# Fitting an antibody Fv to the charged surface of KhpA

This site on KhpA, an RNA-binding protein from Clostridia, mixes lysines and arginines with acidic groups and exposed isoleucines. Covering its hydrophobic patches also strips water from nearby charges, which then need new partners.

Target sequence: MKELLKTVVKPLLHHPEELQIEESREGKKIKLEVKVDPDDMGRIIGKGGKRANAIRSVMKAKGTIDGVRIIVDIVE

Starting Fv: VH: EVQLVQSGAEVKKPGESLKISCKGSGYTSTYYYMGWVRQMPGKGLEWMGIISPADSDTRYSPSFQGQVTISADKSITTAYLQWSSLKASDTAMYYCARGLQIDDGSAFGLWGQGTLVTVSS VL: DIVMTQTPLSSPVTLGQPASISCRSSQSLVGPNGGNYLSWLQQRPGQPPRLLIYEASFRASGVPDRFSGSGAGTDFTLKISRVEAEDVGVYYCMQRHQLPFTFGGGTKVEIK

Predicted complex (target, then binder):
């Protein structure tokens, strides 16, 4: 799951080297916590949160295919 | 640290105007949504409305449409709740909360401390 | 408007024992991506609300694992496996599936 999320997120970032993703799992539930450089927060969230929502939708679709529930939290 | 700081408690009379504020600190992005919640004394929570500061898109609960004005100043990451003419029934605690999206399951994980508004004659 | 019904209104619990709170919505809370747009909030006495659970079952950051959420569609449950003194307060469910956002009436948890 981390690798797909990296692939989706990295092209959006001016500072992809600062990208951090922490994965935690509880049974069939996966939480991915994403931290980016502060200058990239607006780019990853997008206007009205649209970009963040698109990222979450891609990851949730992958989760459905793999039989797991995924959430993506953008953390500060 | 990231937090929401609300303006101080208010004691007002019926018919007076009031504008209270909710200032975000520890972040500068305007891509978050700011919501307002009322809690009347001894009662539960009521969602009043939400604003996207980036484009000033504002949505009200039908119960509050026309009763209050929600606005924002994105340059200082601040949302406002205002009344043109207060009523005694506006006496309540008012909370602001921040969310990333209007309709995503990711929750309003950041809440202000509350602003107590007392309206009495 | 989606009506949120919580039961019980009051839940007196012996310290260290479990508590269970039910929330029922008048419409399905399942969104376009299959997520359940149901949150649980805790409000301790004199404090602002605090997010405990979102998407029906995911714990917010810093929330102890004695809190768990379950359910889907229209029926949801918050459980506290072993109630501690600090868990006293009012618990609300909230739907974010459809505007206007709505809350349950609250459930008061107290130590008896």
């Amino acid at each position: 799951m981390k690798e797909l999320l990296k692939t989706v997120v990295k092209p959006l970032l001016h500072h992809p080297e600062e990208l951090q993703i922490e994965e935690s799992r509880e049974g069939k539930k996966i939480k991915l916590e994403v931290k980016v450089d502060p200058d990239d927060m607006g780019r990853i969230i997008g206007k009205g949160g649209k970009r963040a929502n698109a990222i979450r939708s891609v990851m949730k679709a992958k989760g459905t295919i793999d039989g797991v529930r995924i959430i993506v939290d953008i953390v500060e | 640290e990231v937090q929401l700081v609300q303006s101080g408690a208010e004691v007002k009379k019926p018919g007076e105007s009031l504008k209270i504020s909710c200032k975000g600190s520890g972040y500068t992005s305007t891509y978050y949504y700011m919501g307002w919640v009322r809690q009347m004394p001894g009662k539960g929570l009521e969602w009043m409305g939400i604003i996207s500061p980036a484009d000033s898109d504002t949505r009200y609960s039908p119960s509050f449409q026309g009763q209050v004005t929600i606005s924002a100043d994105k340059s200082i990451t601040t949302a406002y709740l205002q009344w043109s003419s207060l009523k005694a029934s506006d006496t309540a605690m008012y909370y602001c909360a921040r969310g990333l999206q209007i309709d995503d399951g990711s929750a309003f994980g950041l809440w202000g401390q509350g602003t107590l508004v007392t309206v009495s004659s | 408007d989606i009506v949120m019904t919580q039961t019980p209104l009051s839940s007196p619990v012996t310290l260290g024992q479990p508590a269970s709170i039910s929330c029922r919505s008048s419409q399905s809370l399942v969104g376009p991506n299959g997520g359940n747009y149901l949150s649980w909030l805790q409000q301790r006495p004199g404090q602002p609300p605090r997010l405990l659970i979102y998407e029906a079952s995911f714990r917010a950051s810093g929330v102890p694992d004695r809190f768990s959420g379950s359910g889907a569609g229209t029926d949801f449950t918050l459980k506290i496996s072993r109630v501690e003194a600090e868990d006293v307060g009012v618990y609300y469910c909230m739907q974010r599936h459809q505007l206007p956002f709505t809350f349950g009436g609250g459930t008061k948890v107290e130590i008896k």

All structures and binding changes here are computed, and none has been checked by measurement. Numbering is sequential along each chain, with binder residues marked VH or VL. Each variant is made from the baseline, the best design so far.

## VH Ala54 to Tyr, VH Leu100 to Phe, VL Tyr54 to Arg

Neither VH residue has a steady contact, while framework VL Tyr54 rests on target Ile71 and hydrogen-bonds to target Asp73. Predicted binding is essentially unchanged, so the baseline stays.

The new VH rings reach target Lys47 and Ile74, and the arginine pairs with target Asp73. Losses elsewhere, including the salt bridge from VH Arg98 to target Glu76, may cancel these gains.

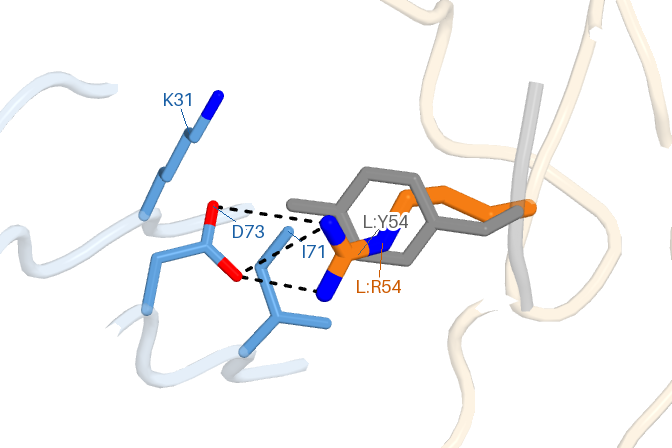
VL Tyr54 to Arg, with the old side chain gray, the new one orange, and target Lys31, Ile71 and Asp73 blue. The close-ups each come from a single predicted structure, whose polar contacts are dashed; the discussion ignores those that don't recur across predictions.

## VH Tyr33 to Trp, VH Leu100 to Met, VL Gly35 to Thr

These residues, in CDR-H1, H3 and L1, start without steady contacts. Computed binding goes up, and this becomes the baseline.

VL Thr35 hydrogen-bonds to target Lys60, the methionine grazes target Val75, and the tryptophan finds no partner. The pose shifts, trading salt bridges to target Arg56 and Glu76 for CDR-H1 backbone hydrogen bonds to that glutamate. No single mutation can take the credit.

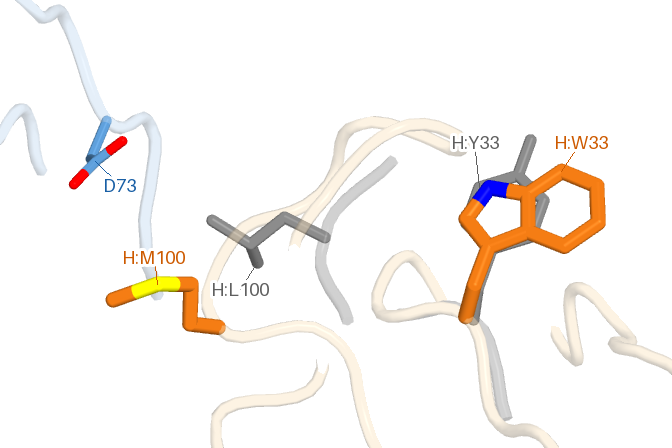
VH Leu100 to Met and Tyr33 to Trp, with target Asp73 and the old binder overlaid on the new pose.

## VH Asp103 to Gly

This CDR-H3 aspartate forms a salt bridge with target Arg56. Predicted affinity is about the same without it, and the baseline holds.

Glycine only brushes target Asn53. The bridge may be worth little more than the cost of desolvating it.

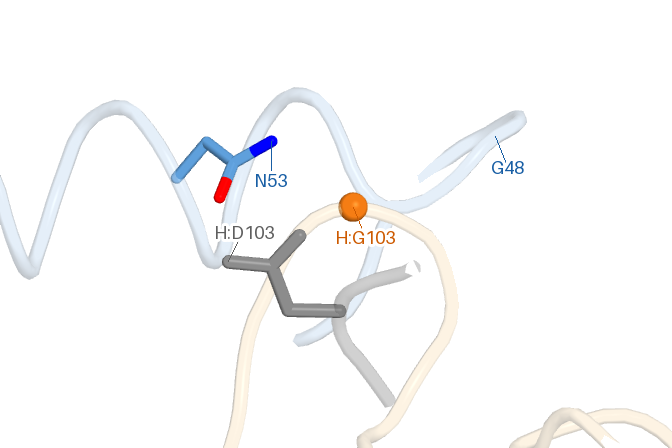
VH Asp103 to Gly near target Gly48 and Asn53, with the old binder overlaid on the new pose.

## VL Phe58 to Tyr

In CDR-L2, this ring lies against the target's strands at Lys29, Arg69 and Ile71. Predicted binding is greatly reduced, and the mutation is dropped.

No reliable pose emerges. The added hydroxyl may be hard to accommodate in this baseline's arrangement.

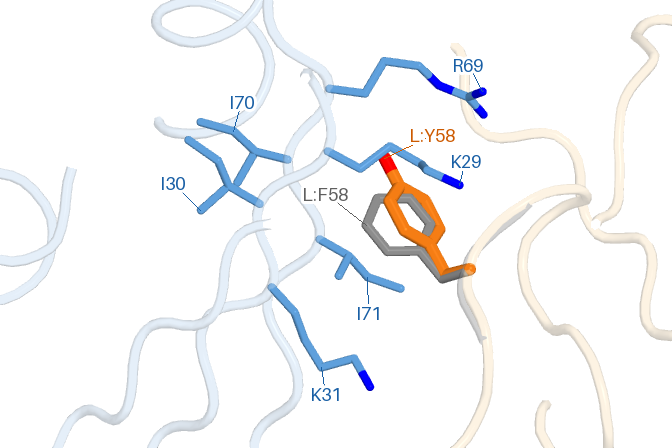
VL Phe58 to Tyr, overlaid on the earlier pose beside target Lys29, Arg69 and Ile71.

## VH Ser29 to Gly, VL Phe58 to Arg

VH Ser29 in CDR-H1 makes a backbone hydrogen bond to target Glu76, and VL Phe58 covers the strands. The modelled interaction gets far weaker, so neither mutation is kept.

The placement is uncertain. Arginine beside target Lys29 and Arg69 could be repelled, though glycine might also loosen CDR-H1.

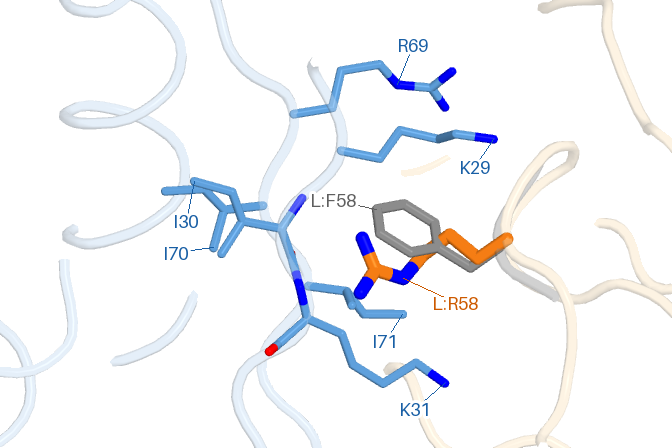
VL Phe58 to Arg, overlaid on the earlier pose beside target Lys29, Arg69 and Ile71.

## VL Thr35 to Arg

The threonine hydrogen-bonds to Lys60 on a target helix. Computed binding goes down sharply, and threonine stays.

There is no dependable structure to inspect, but placing a positive charge beside that lysine probably causes repulsion.

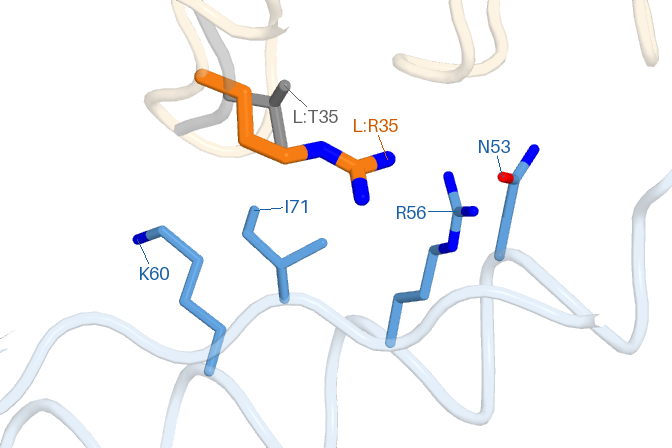
VL Thr35 to Arg, with target Asn53, Arg56, Lys60 and Ile71.

## VH Gln101 to Asp

This CDR-H3 glutamine lies against target Asp73 and hydrogen-bonds to the target's Arg56 and Ile74 backbone. The variant is expected to be a weaker binder and is set aside.

Aspartate sits against target Gly49 in a shifted pose, and CDR-H1 loses its backbone bonds to target Glu76. Shorter, negative and unable to donate a hydrogen bond, it likely cannot do glutamine's job.

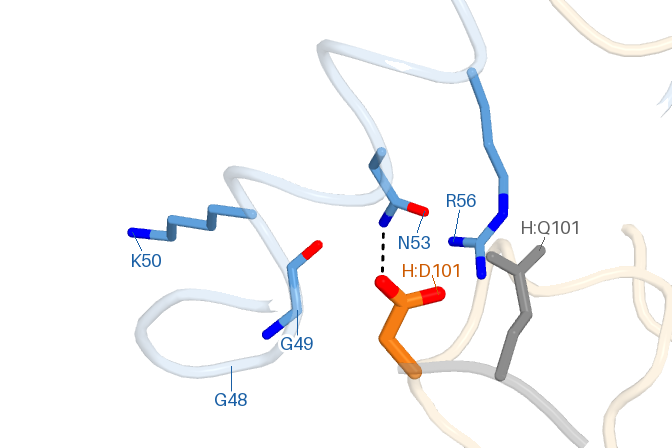
VH Gln101 to Asp near target Gly49, Asn53 and Arg56, with the old binder overlaid on the new pose.

## VH Asp103 to Gly, VH Gly105 to Pro

Within CDR-H3, the aspartate pairs with target Arg56 and the glycine has no steady contact. Predicted binding is improved, giving a new baseline.

The pose shifts: VH Gly103 makes a backbone hydrogen bond to target Asn53, which the proline grazes, and VH Trp33 settles on target Gly48. Since VH Asp103 to Gly alone is neutral, proline seems to matter, perhaps by fixing a loop shape that glycine permits.

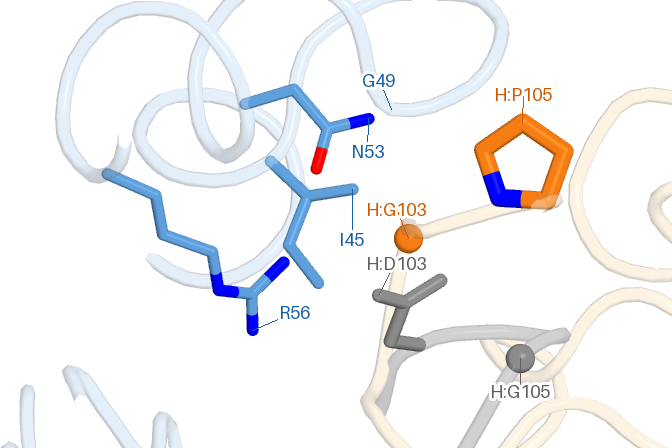
VH Asp103 to Gly and Gly105 to Pro, with target Ile45, Gly49, Asn53 and Arg56.

## VH Asp104 to Gln, VL Glu55 to Gln

VH Asp104 only brushes target Asn53 and Arg56, whereas VL Glu55 in CDR-L2 forms salt bridges with target Lys60 and Arg69. Predicted affinity is much lower, and the baseline stands.

VH Gln104 gains a hydrogen bond to target Arg56, but VL Gln55 has no steady partner. The lost salt bridges are the likelier cause, although neither mutation is tested alone.

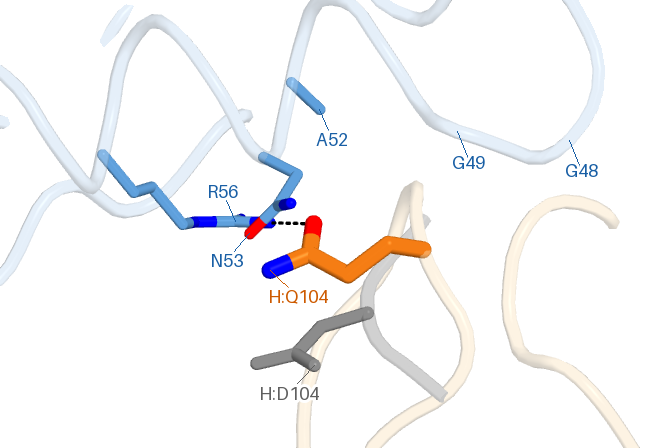
VH Asp104 to Gln, with target Gly49, Asn53 and Arg56.

## VH Gly103 to Ala, VH Asp104 to Ser, VL Thr35 to Asp

The glycine's backbone bonds to target Asn53, the aspartate skims the same helix, and the threonine now just reaches target Lys60. Computed binding is about level, so nothing is carried forward.

VL Asp35 forms a salt bridge with that lysine, while the new VH residues make only light contact. The pose shifts and the bond to target Asn53 disappears, plausibly offsetting the gain.

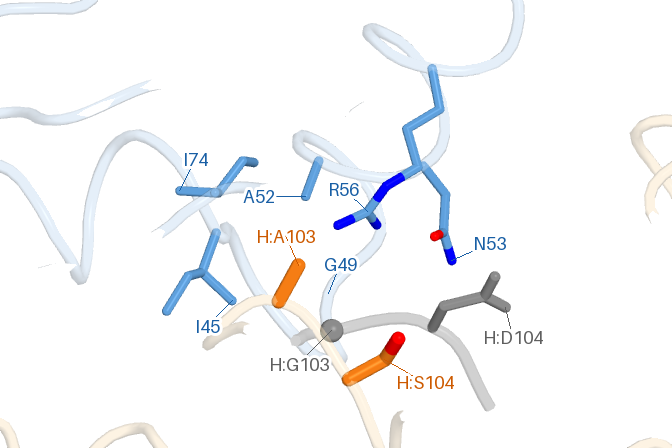
VH Gly103 to Ala and Asp104 to Ser, with target Ile45, Ala52, Asn53 and Arg56.

## VH Tyr31 to Val, VL Glu55 to Trp

VH Tyr31 in CDR-H1 covers target Met41, Gly42, Ile45 and Glu76, and VL Glu55 pairs with target Lys60 and Arg69. The modelled interaction gets much weaker, and both mutations are discarded.

No trustworthy pose results. Lost aromatic packing, lost charge pairing or tryptophan's bulk could each contribute.

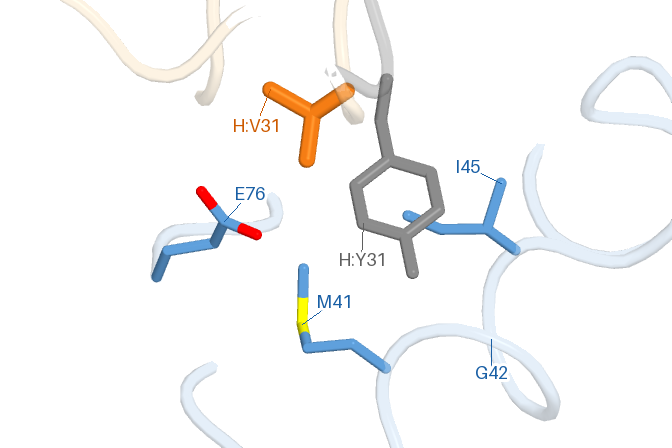
VH Tyr31 to Val, overlaid on the earlier pose beside target Met41, Gly42, Ile45 and Glu76.

## VH Gly103 to Ser, VL Tyr54 to Phe, VL Phe58 to Tyr

The glycine bonds to target Asn53, VL Tyr54 grazes target Ile71, and VL Phe58 rests on target Arg69. Predicted binding is reduced, leaving the baseline in place.

Serine keeps the backbone bond, VL Phe54 loses contact, and VL Tyr58 hydrogen-bonds to target Arg69. Tyrosine can therefore fit in this setting, and the contacts do not clearly explain the decline.

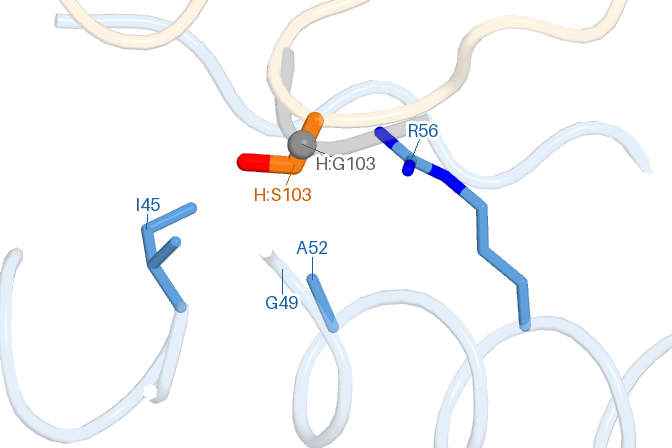
VH Gly103 to Ser, with target Ile45, Gly49, Ala52 and Arg56.

## VH Gly103 to Leu, VH Asp104 to His, VL Phe58 to Gly

Both VH residues face target Asn53, and the VL ring lies on target Arg69. This variant is expected to be a far weaker binder and is not kept.

Its pose is unresolved. Larger side chains may crowd the target helix, while glycine removes the ring's packing altogether.

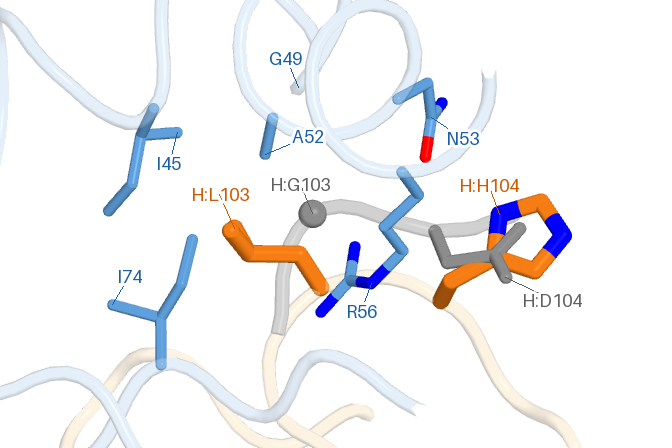
VH Gly103 to Leu and Asp104 to His, with target Ile45, Ala52, Asn53 and Arg56.

## VH Trp33 to Tyr, VH Asp57 to Glu, VH Ile102 to Val

The tryptophan covers target Gly48, which the CDR-H2 aspartate brushes. The isoleucine meets target Ile45 and makes a backbone hydrogen bond to target Arg56. Computed binding goes down, and the baseline is retained.

In the shifted pose, none of the replacements holds a contact. The smaller tyrosine and valine may fall short of the surface.

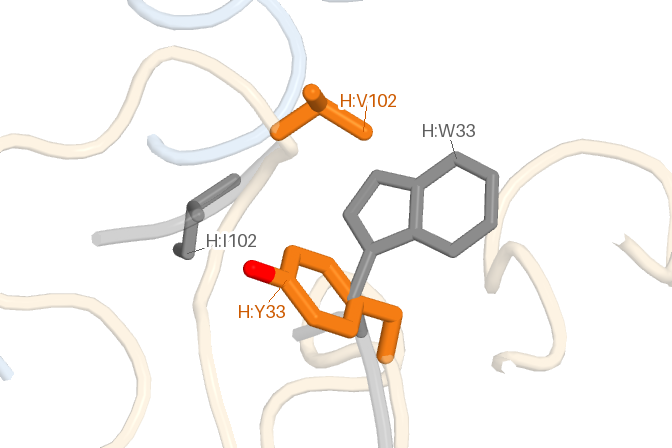
VH Ile102 to Val and Trp33 to Tyr, with the old binder overlaid on the new pose and no target residue near enough to draw.

## VH Ser29 to Phe

This serine hydrogen-bonds to target Glu76. Predicted affinity is much higher, and the variant becomes the baseline.

Phenylalanine itself makes no steady target contact. Instead, VH Thr28 takes over hydrogen bonding to target Glu76, and VH Trp33 bonds to the backbone of target Gly48. The ring may organize CDR-H1 from within, positioning its neighbors.

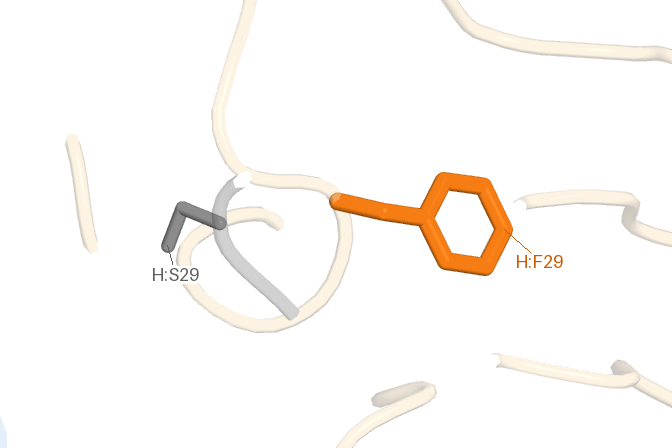
VH Ser29 to Phe, with the old binder overlaid on the new pose and no target residue near enough to draw.

## What KhpA wants from a binder

The best design overall: VH: EVQLVQSGAEVKKPGESLKISCKGSGYTFTYYWMGWVRQMPGKGLEWMGIISPADSDTRYSPSFQGQVTISADKSITTAYLQWSSLKASDTAMYYCARGMQIGDPSAFGLWGQGTLVTVSS VL: DIVMTQTPLSSPVTLGQPASISCRSSQSLVGPNGTNYLSWLQQRPGQPPRLLIYEASFRASGVPDRFSGSGAGTDFTLKISRVEAEDVGVYYCMQRHQLPFTFGGGTKVEIK

It carries VH Phe29, Trp33, Met100, Gly103 and Pro105, plus VL Thr35. Its interface is modelled with confidence, and predicted binding is greatly improved over the start.

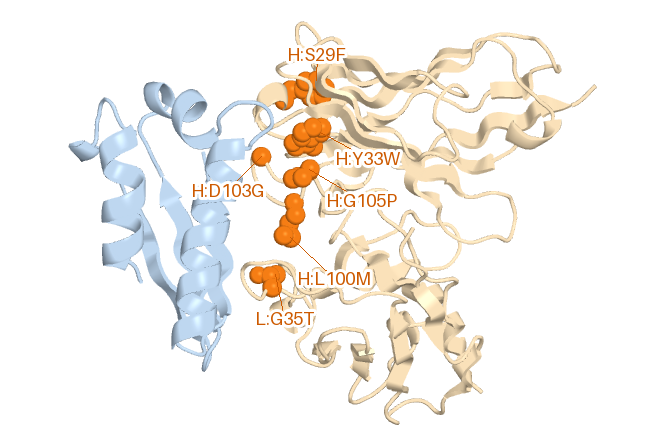
The final complex, with the target pale blue, the binder pale orange, and side chains that differ from the start as orange spheres.

In VL, the predictions favor acidic Glu55 facing target Lys60, and aromatic Phe58 across target Lys29, Lys31, Arg69 and Ile71. Around them, VL Asn33 hydrogen-bonds to target Ser57 and VL Arg59 pairs with target Glu26, though neither is varied.

In VH, they favor a supporting phenylalanine at 29, Tyr31 and Ile102 against target Ile45, Trp33 on target Gly48, and neutral, hydrogen-bonding Gln101 at target Arg56. A small VH residue 103 together with VH Pro105 appears to suit the target helix.

The predictions disfavor arginine at VL 35, aspartate at VH 101 and replacement of VL Phe58, even by tyrosine. Less certainly, because the mutations come in groups, they also disfavor removing the charge of VL Glu55, adding bulk at VH 103, or shrinking the VH packing residues.